# A helical minibinder against a Vibrio lipoprotein

A tyrosine among acidic side chains marked this site on a lipoprotein from Vibrio, offering a ring to pack against and a hydroxyl to hydrogen-bond with. Nothing was measured experimentally; all structures and binding effects here were computed.

Target sequence: MYKLISLLGLVSLFACASQDNAPTSEALIEAIGETPYSAVVILTGFEGPEKDGGDNYYKVQAKVLDGVRGHITTNITFDMYTEIGDSPKIGNDPIIITLCHDEQGYYWSGTGSEFKATQEQILLAKEAAKNLSDKQRVFAHCDQ

Starting binder: LPVAPPRLRARLRVRRRAYARLFDEFPELARQNSRYRERYRAAMRLYEELFGPDPDLPFYAVQ

Co-folded model of the target and the binder:
Amino acid sequence: MYKLISLLGLVSLFACASQDNAPTSEALIEAIGETPYSAVVILTGFEGPEKDGGDNYYKVQAKVLDGVRGHITTNITFDMYTEIGDSPKIGNDPIIITLCHDEQGYYWSGTGSEFKATQEQILLAKEAAKNLSDKQRVFAHCDQ
Amino acid sequence: LPVAPPRLRARLRVRRRAYARLFDEFPELARQNSRYRERYRAAMRLYEELFGPDPDLPFYAVQ
């Protein structure tokens, strides 16, 4: 089963999802503001799946092309949780990811894989991050 | 004292927000017996079971 957001953009009337900037922009802005880390990356490999609380769990490797929030500038590994039927998309297509961090490391809570890293989306992401505070302590997309 | 899998609260909250955006854009998916509606309800139910009622319902889910 494919992730609902991307799949709904493909349904025939959703060929109008050539407007993918409007709903994607709000989601991207929220994800940037509600996570401490974000970057433009290419996913390069993964281990998994394993089962975790009804989800698939992957350990994902990524090459960082550009930092957006939180000064991520080197290659990273992060934990990824997907619904059944979904998996990391390895390839040459850059994405914008948004990440949380805890004692176990970086993790993705389910919002980053649908942000294509077009020039427009990268500029939007950097603008959204521009005035965010380094002192922010509460992130709605992360566990406390 | 239920022990939830790691990071499950965050995963469920983000998932509910994602489905809420989907239903805002495509309301018919919320009205029909679709797998997206089922996934949304399952996430809401599991969250409430493990963590109680969410006082911060996804802002855009109630708009």
């Amino acid at each position: 089963m494919y992730k609902l957001i991307s799949l709904l953009g493909l349904v025939s009337l959703f060929a109008c999802a050539s407007q993918d900037n409007a709903p994607t922009s709000e989601a991207l802005i929220e994800a940037i503001g509600e996570t401490p880390y974000s970057a433009v990356v290419i996913l390069t490999g993964f281990e998994g799946p394993e089962k975790d609380g009804g989800d698939n769990y992957y350990k994902v490797q990524a090459k960082v092309l550009d930092g957006v929030r939180g000064h991520i500038t080197t290659n990273i590994t992060f934990d990824m949780y997907t619904e059944i039927g979904d998996s990391p998309k390895i390839g040459n297509d850059p994405i914008i990811i948004t990440l949380c961090h805890d004692e176990q490391g970086y993790y993705w809570s389910g919002t980053g894989s649908e942000f294509k890293a077009t020039q427009e989306q990268i500029l939007l992401a950097k603008e959204a991050a521009k005035n965010l505070s380094d002192k922010q302590r509460v992130f709605a997309h992360c566990d406390q | 004292l239920p022990v939830a899998p790691p990071r499950l609260r965050a995963r469920l909250r983000v998932r509910r927000r994602a489905y809420a955006r989907l239903f805002d854009e495509f309301p018919e998916l919320a009205r029909q017996n679709s797998r997206y509606r089922e996934r949304y309800r399952a996430a809401m139910r599991l969250y409430e079971e493990l963590f109680g009622p969410d006082p911060d319902l996804p802002f855009y889910a109630v708009q």

In the starting model, the binder's first helix laid R7 and R11 against that tyrosine, target Y81, and ran past target E83 toward E26 and E30. The third helix reached target L7, E83 and I84. Each substitution was made in, and compared with, the current lead, initially the starting binder.

## The first helix and the surroundings of target Y81

R7Q ranked far worse than the starting binder. Binder R7 had packed against target D79, Y81 and Y107, formed salt bridges with D79 and D102, and hydrogen-bonded to Y81 and the G105 backbone. The glutamine design had no reliable pose; a shorter, neutral side chain probably could not replace the charge pairing.

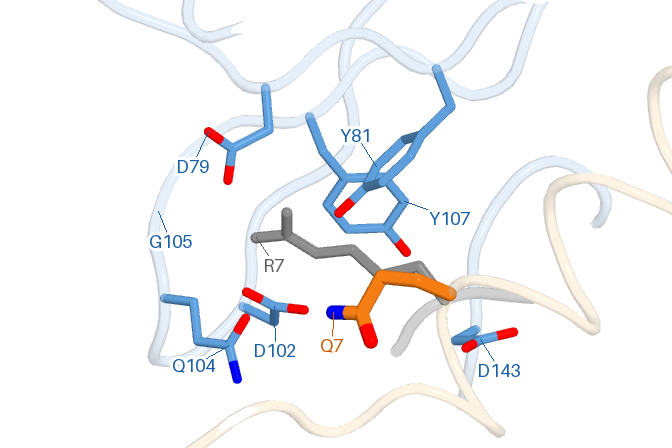
R7Q overlaid on the earlier pose, with the old side chain gray, the new one orange and target residues, including D79, Y81 and D102, blue. In every panel, a dashed line is a polar contact in that particular model; the text follows the consensus of the predictions, so the two can differ.

P6I was predicted to bind worse. Proline, early in the first helix, had only grazed target D52 and Y81. Isoleucine brushed target Y81, Q104 and D143 in a shifted pose, gaining no firm packing. Such light contacts did not explain the decline.

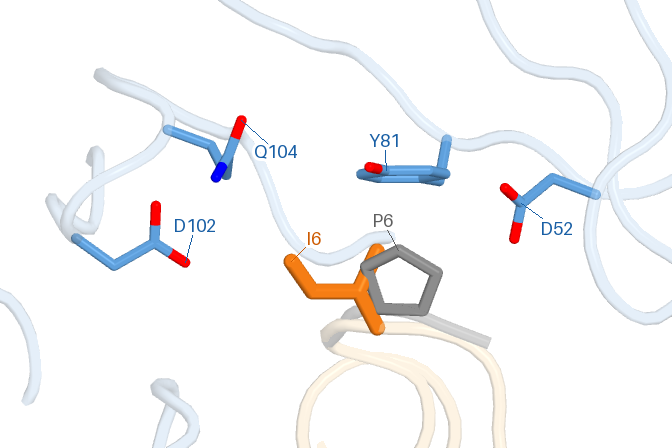
P6I beside target D52, Y81, D102 and Q104.

With Y19E, the design ranked far worse. The binder's tyrosine had both packed against target E83 and hydrogen-bonded to it. No dependable pose emerged for glutamate, which removed the ring and may have been repelled by that same carboxylate.

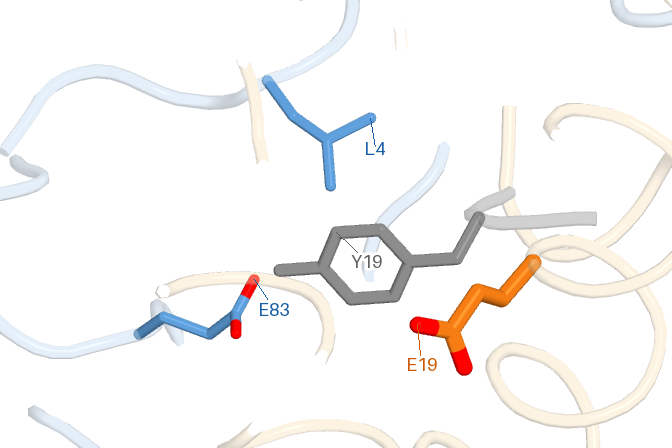
Y19E laid onto the earlier pose, with target L4 and E83.

R15H was predicted to bind much worse. Binder R15 had formed a salt bridge with target D55 while lying against E83. Histidine is shorter and mostly neutral, so it was presumably a poor partner for these acids, although the design could not be placed with confidence.

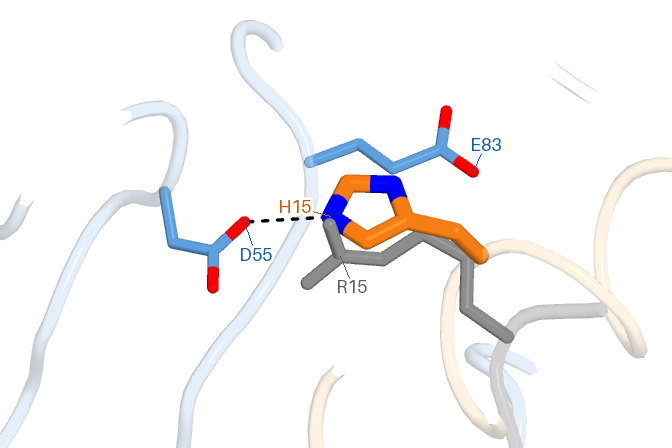
R15H with target D55 and E83.

The R11Y design ranked worse than the current lead. Arginine had paired with target D52 and D55, hydrogen-bonded to the D52 backbone and rested on Y81. Tyrosine hydrogen-bonded to target D55 and packed against D55, Y81 and G110, but could form no salt bridge. Binder R7 also lost its hold on target Y81, and new contacts from binder R7, L8 and R9 apparently did not compensate.

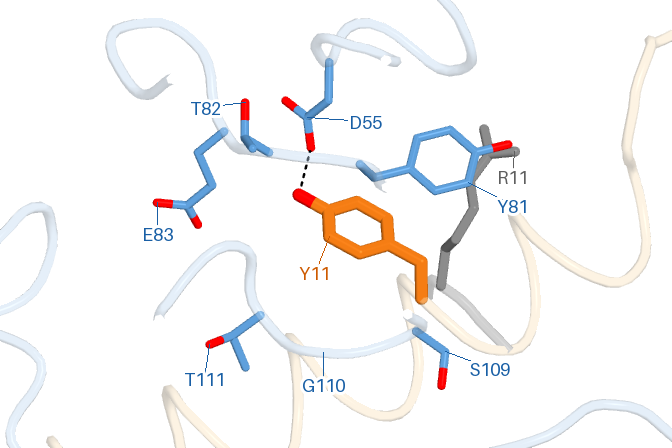
R11Y among target residues including D55, Y81 and G110.

Predicted binding was worse with A10Y. The binder's alanine had sat against target C142 and D143, its backbone hydrogen-bonded to D143. The tyrosine design gave no trustworthy pose, and its ring may have been too large for so close an approach.

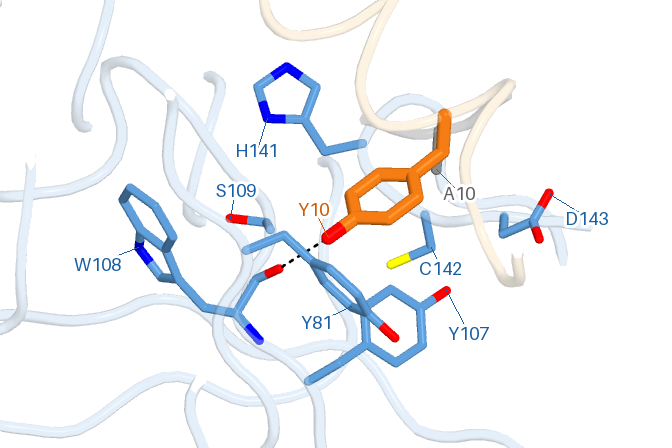
A10Y near target Y107, H141, C142 and D143.

R15K ranked far worse. Lysine kept the positive charge that had paired with target D55, yet the design had no reliable placement. Charge alone therefore seemed insufficient: arginine's longer reach and flat guanidinium group may have been needed to engage target D55 and E83 together.

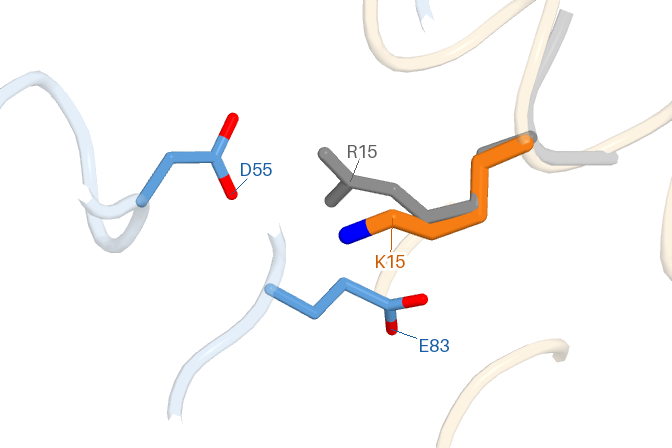
R15K superimposed on the earlier pose beside target D55 and E83.

R7L was predicted to bind far worse than the current lead. Leucine offered a nonpolar surface but nothing to pair with target D79 or D102, and its pose remained uncertain. Together with R7Q, this suggested that neither polarity nor hydrophobic bulk alone could stand in for arginine.

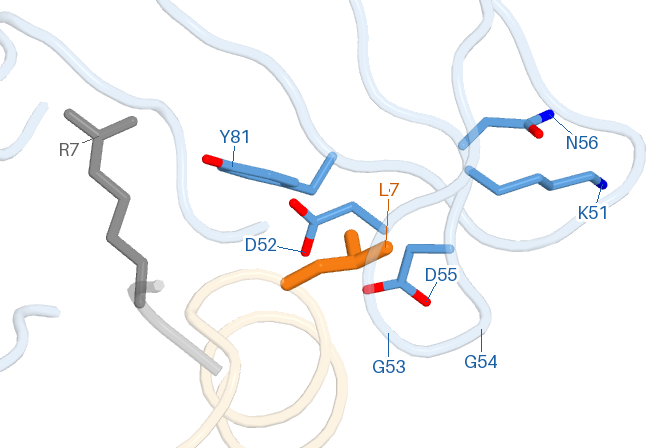
R7L laid onto the earlier pose, with target D52, G53, D55 and Y81.

R11F ranked worse. In a shifted pose, phenylalanine lay against target Y81, T82, W108 and G110, without arginine's salt bridges to D52 and D55. Binder R9 gained a salt bridge to target D143, while binder R7 lost its contacts with target Y81. As with tyrosine, aromatic packing seemed a poor trade for charge pairing.

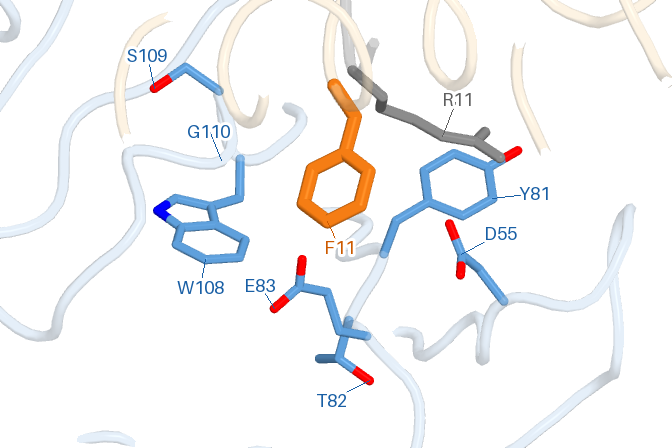
R11F with target Y81, T82, W108 and G110.

## The first helix along the target's loops and helical flank

The V14H design was predicted to bind much worse. Valine, midway along the binder's first helix, had nestled against target loop residues S109 and H141. Histidine yielded no credible pose, possibly because its larger, polar ring did not fit the same space.

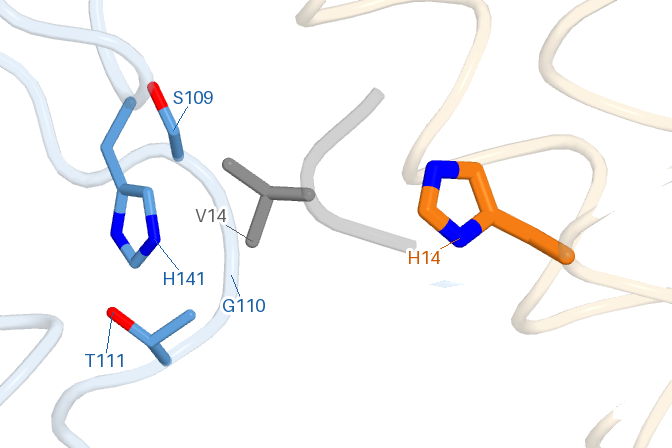
V14H overlaid on the earlier pose, with target S109, G110, T111 and H141.

R15L ranked far below the current lead. Leucine could not form the salt bridge to target D55, and the model did not settle on a placement. With histidine and lysine also faring badly, the position appeared to depend on arginine's combination of charge and shape.

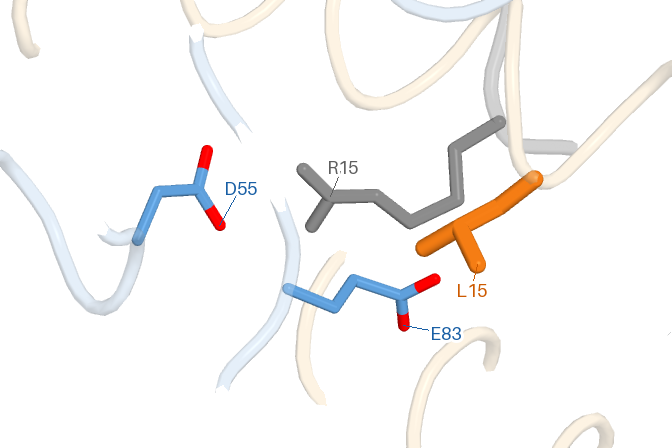
R15L placed on the earlier pose near target D55 and E83.

R21L ranked about the same and was not carried forward. Leucine preserved the packing against target E26 and A27 but gave up arginine's salt bridges to E26 and E30. The pose moved, and binder Y19 gained contact with target T111. Either these salt bridges contributed little, as often happens with solvent-exposed pairs, or the new packing offset their loss.

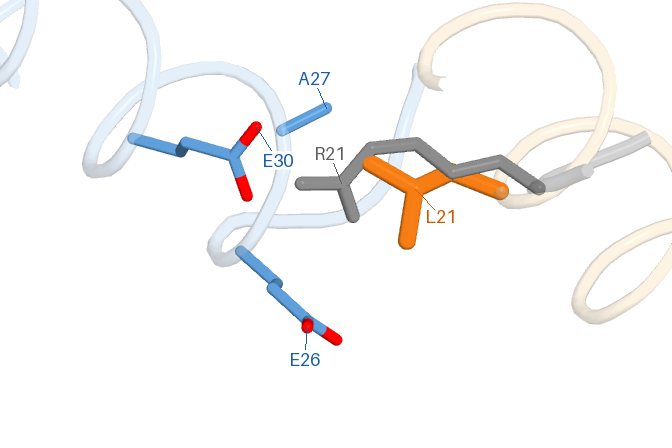
R21L beside target E26, A27 and E30.

R11Q was predicted to bind worse. Glutamine stayed against target Y81 and hydrogen-bonded to the W108 backbone, but the salt bridges to D52 and D55 were gone. As the pose shifted, binder R9 and R13 paired with target D143, while binder R7 and A10 lost their backbone hydrogen bonds to it. The missing charge at position 11 was again a likely cause.

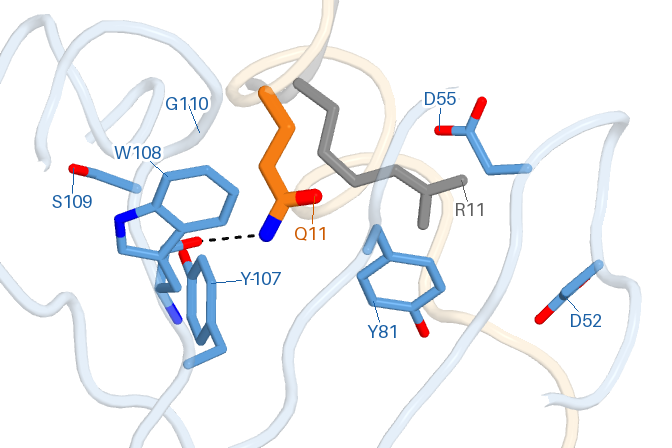
R11Q among target D52, D55, Y81 and W108.

With V14Q, the ranking was far worse. No reliable pose showed what replaced valine's packing on target S109 and H141. Glutamine is flexible where histidine has a rigid ring, so their shared result pointed toward added length or polarity as the problem.

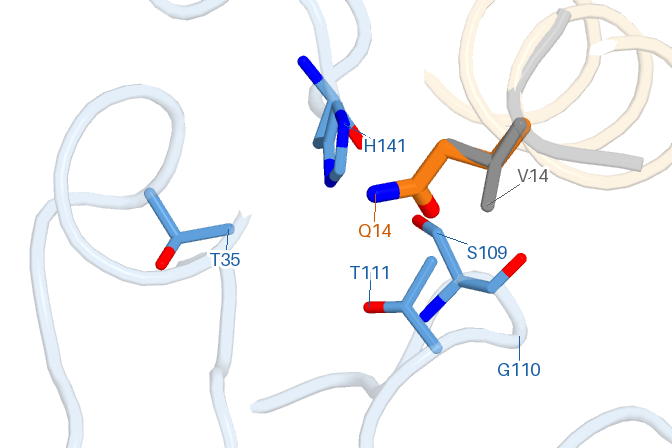
V14Q on the earlier pose, with target S109, G110, T111 and H141.

## The binder's N-terminal end and connecting loops

P6R ranked far better and became the current lead. Where proline had skimmed target D52 and Y81, arginine made only glancing contact with target D143. The pose shifted, however, bringing binder R15 and Y19 against target T111 and binder R17 against target E30. Binder R7 lost its packing on target D79, and the backbone hydrogen bonds from binder R7 and A10 to target D143 disappeared.

The gain may have come from this reseating of the helix, or from added positive charge near an acidic surface. Simply removing proline seemed insufficient, since P6I had ranked worse.

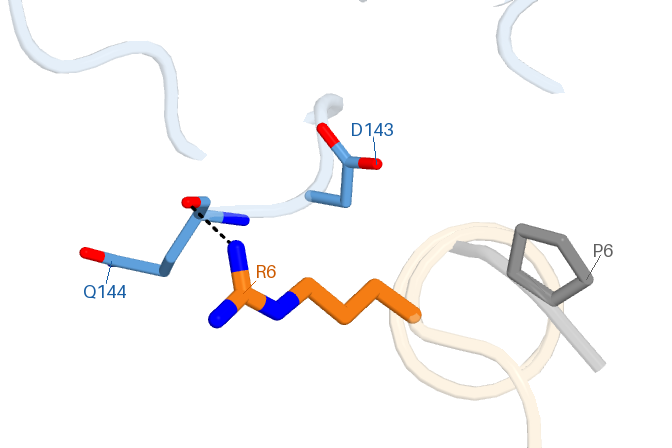
P6R with the old binder laid onto the new pose, near target D143 and Q144.

F26L, made with R6 in place, was predicted to bind far worse. This phenylalanine, in the loop after the binder's first helix, had made no consistent target contact, and the leucine design could not be positioned reliably. The contacts left the result unexplained, though the ring may have supported the binder's own fold.

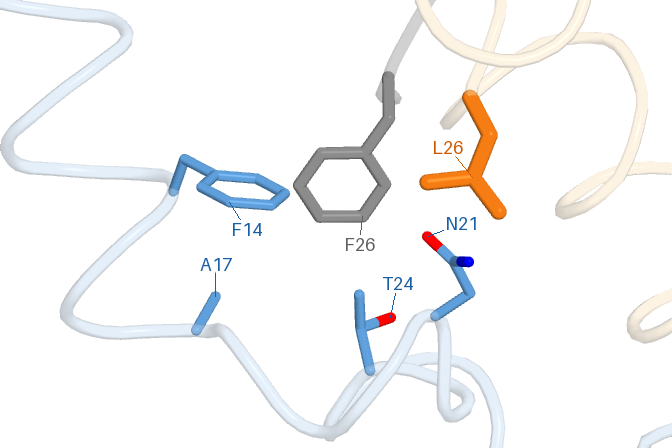
F26L overlaid on the earlier pose, with target F14, A17, N21 and T24.

N33P ranked better and joined P6R in the current lead. Neither asparagine nor proline made lasting contact with the target from this loop ahead of the binder's third helix. Proline restricts backbone motion and might have steadied the loop, but the interface offered no direct explanation.

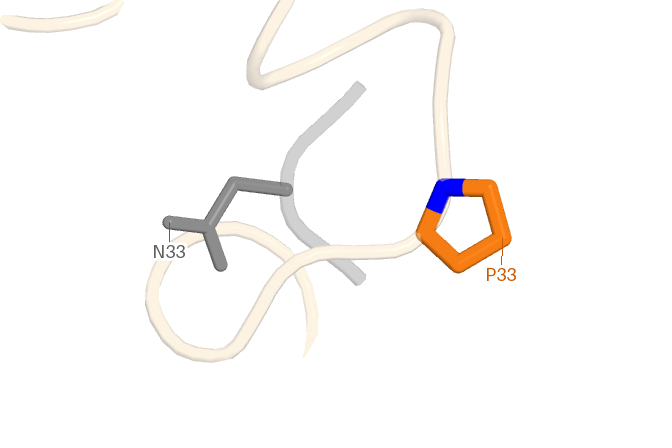
N33P with the old binder laid onto the new pose and no target residue near enough to draw.

## The target loop around G110

V14A was predicted to bind far worse than the current lead carrying P6R+N33P. Valine had contacted target S109, G110 and H141, whereas alanine reached only G110. The pose shifted, costing binder A10 its packing on target D143, binder R11 its hydrogen bond to the target D52 backbone, and binder R15 its contact with target T111. Alongside V14H and V14Q, this suggested a space suited to a nonpolar side chain of about valine's size.

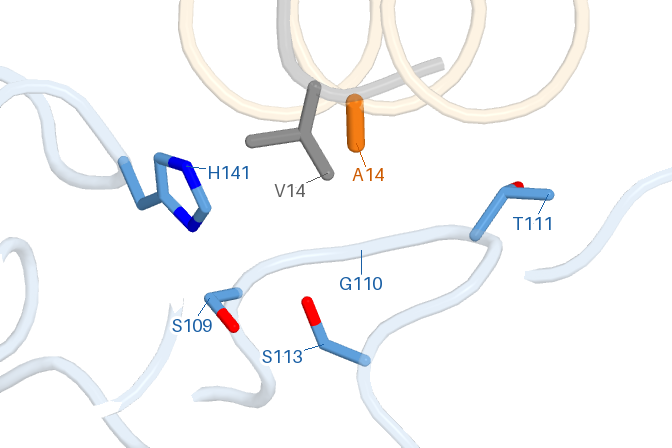
V14A beside target S109, G110, T111 and H141.

R11H ranked far worse. Histidine packed against target Y81, W108 and G110 and hydrogen-bonded to the Y81 backbone, while binder R15 gained a hydrogen bond to target T111 in the altered pose. Like every other replacement tried at position 11, it lacked the salt bridges to target D52 and D55, which probably accounted for much of the decline.

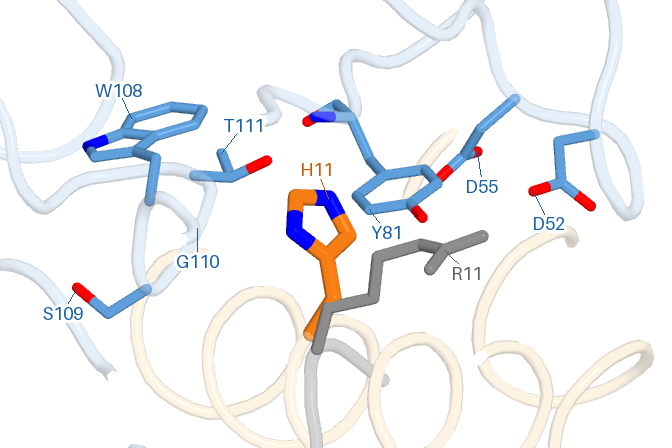
R11H among target D52, D55, Y81, W108 and G110.

## The interface as a whole

The best design overall was P6R+N33P, which ranked far better than the start and had a confidently predicted interface.

Final binder: LPVAPRRLRARLRVRRRAYARLFDEFPELARQPSRYRERYRAAMRLYEELFGPDPDLPFYAVQ

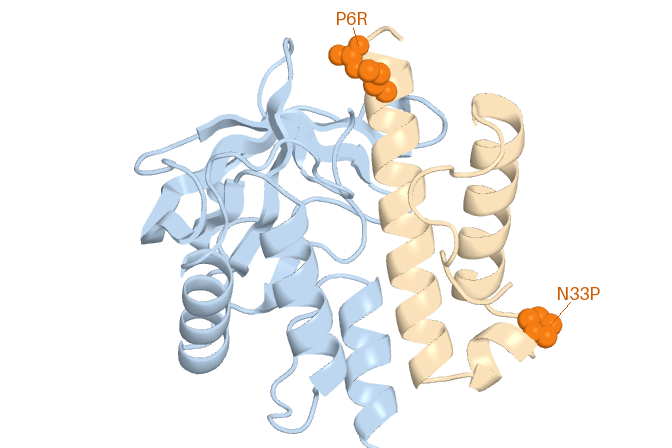
The final complex, with the target pale blue, the binder pale orange and the side chains changed by P6R+N33P as orange spheres.

In this model, binder R6 formed salt bridges with target E103 and D143, which had not been evident with P6R alone. Binder L22, F26 and L29 lay along the target's N-terminal helix, and binder R39 paired with target E83 and D86.

For this target, the predictions favored a helix presenting arginines to the acids around Y81: binder R7 to target D79 and D102, binder R11 to target D52 and D55, and binder R15 to target D55 and E83. Along the same binder face, they favored a small alanine at 10, a compact, branched valine at 14 and a hydrogen-bonding tyrosine at 19. Arginine at 6, phenylalanine at 26 and proline at 33 were also preferred, for less certain reasons, while position 21 tolerated leucine.

The predictions argued against neutral replacements at binder positions 7, 11 and 15, and against even lysine at 15. They also disfavored a bulky ring at 10, a smaller or a larger polar side chain at 14, and an acid at 19 facing target E83.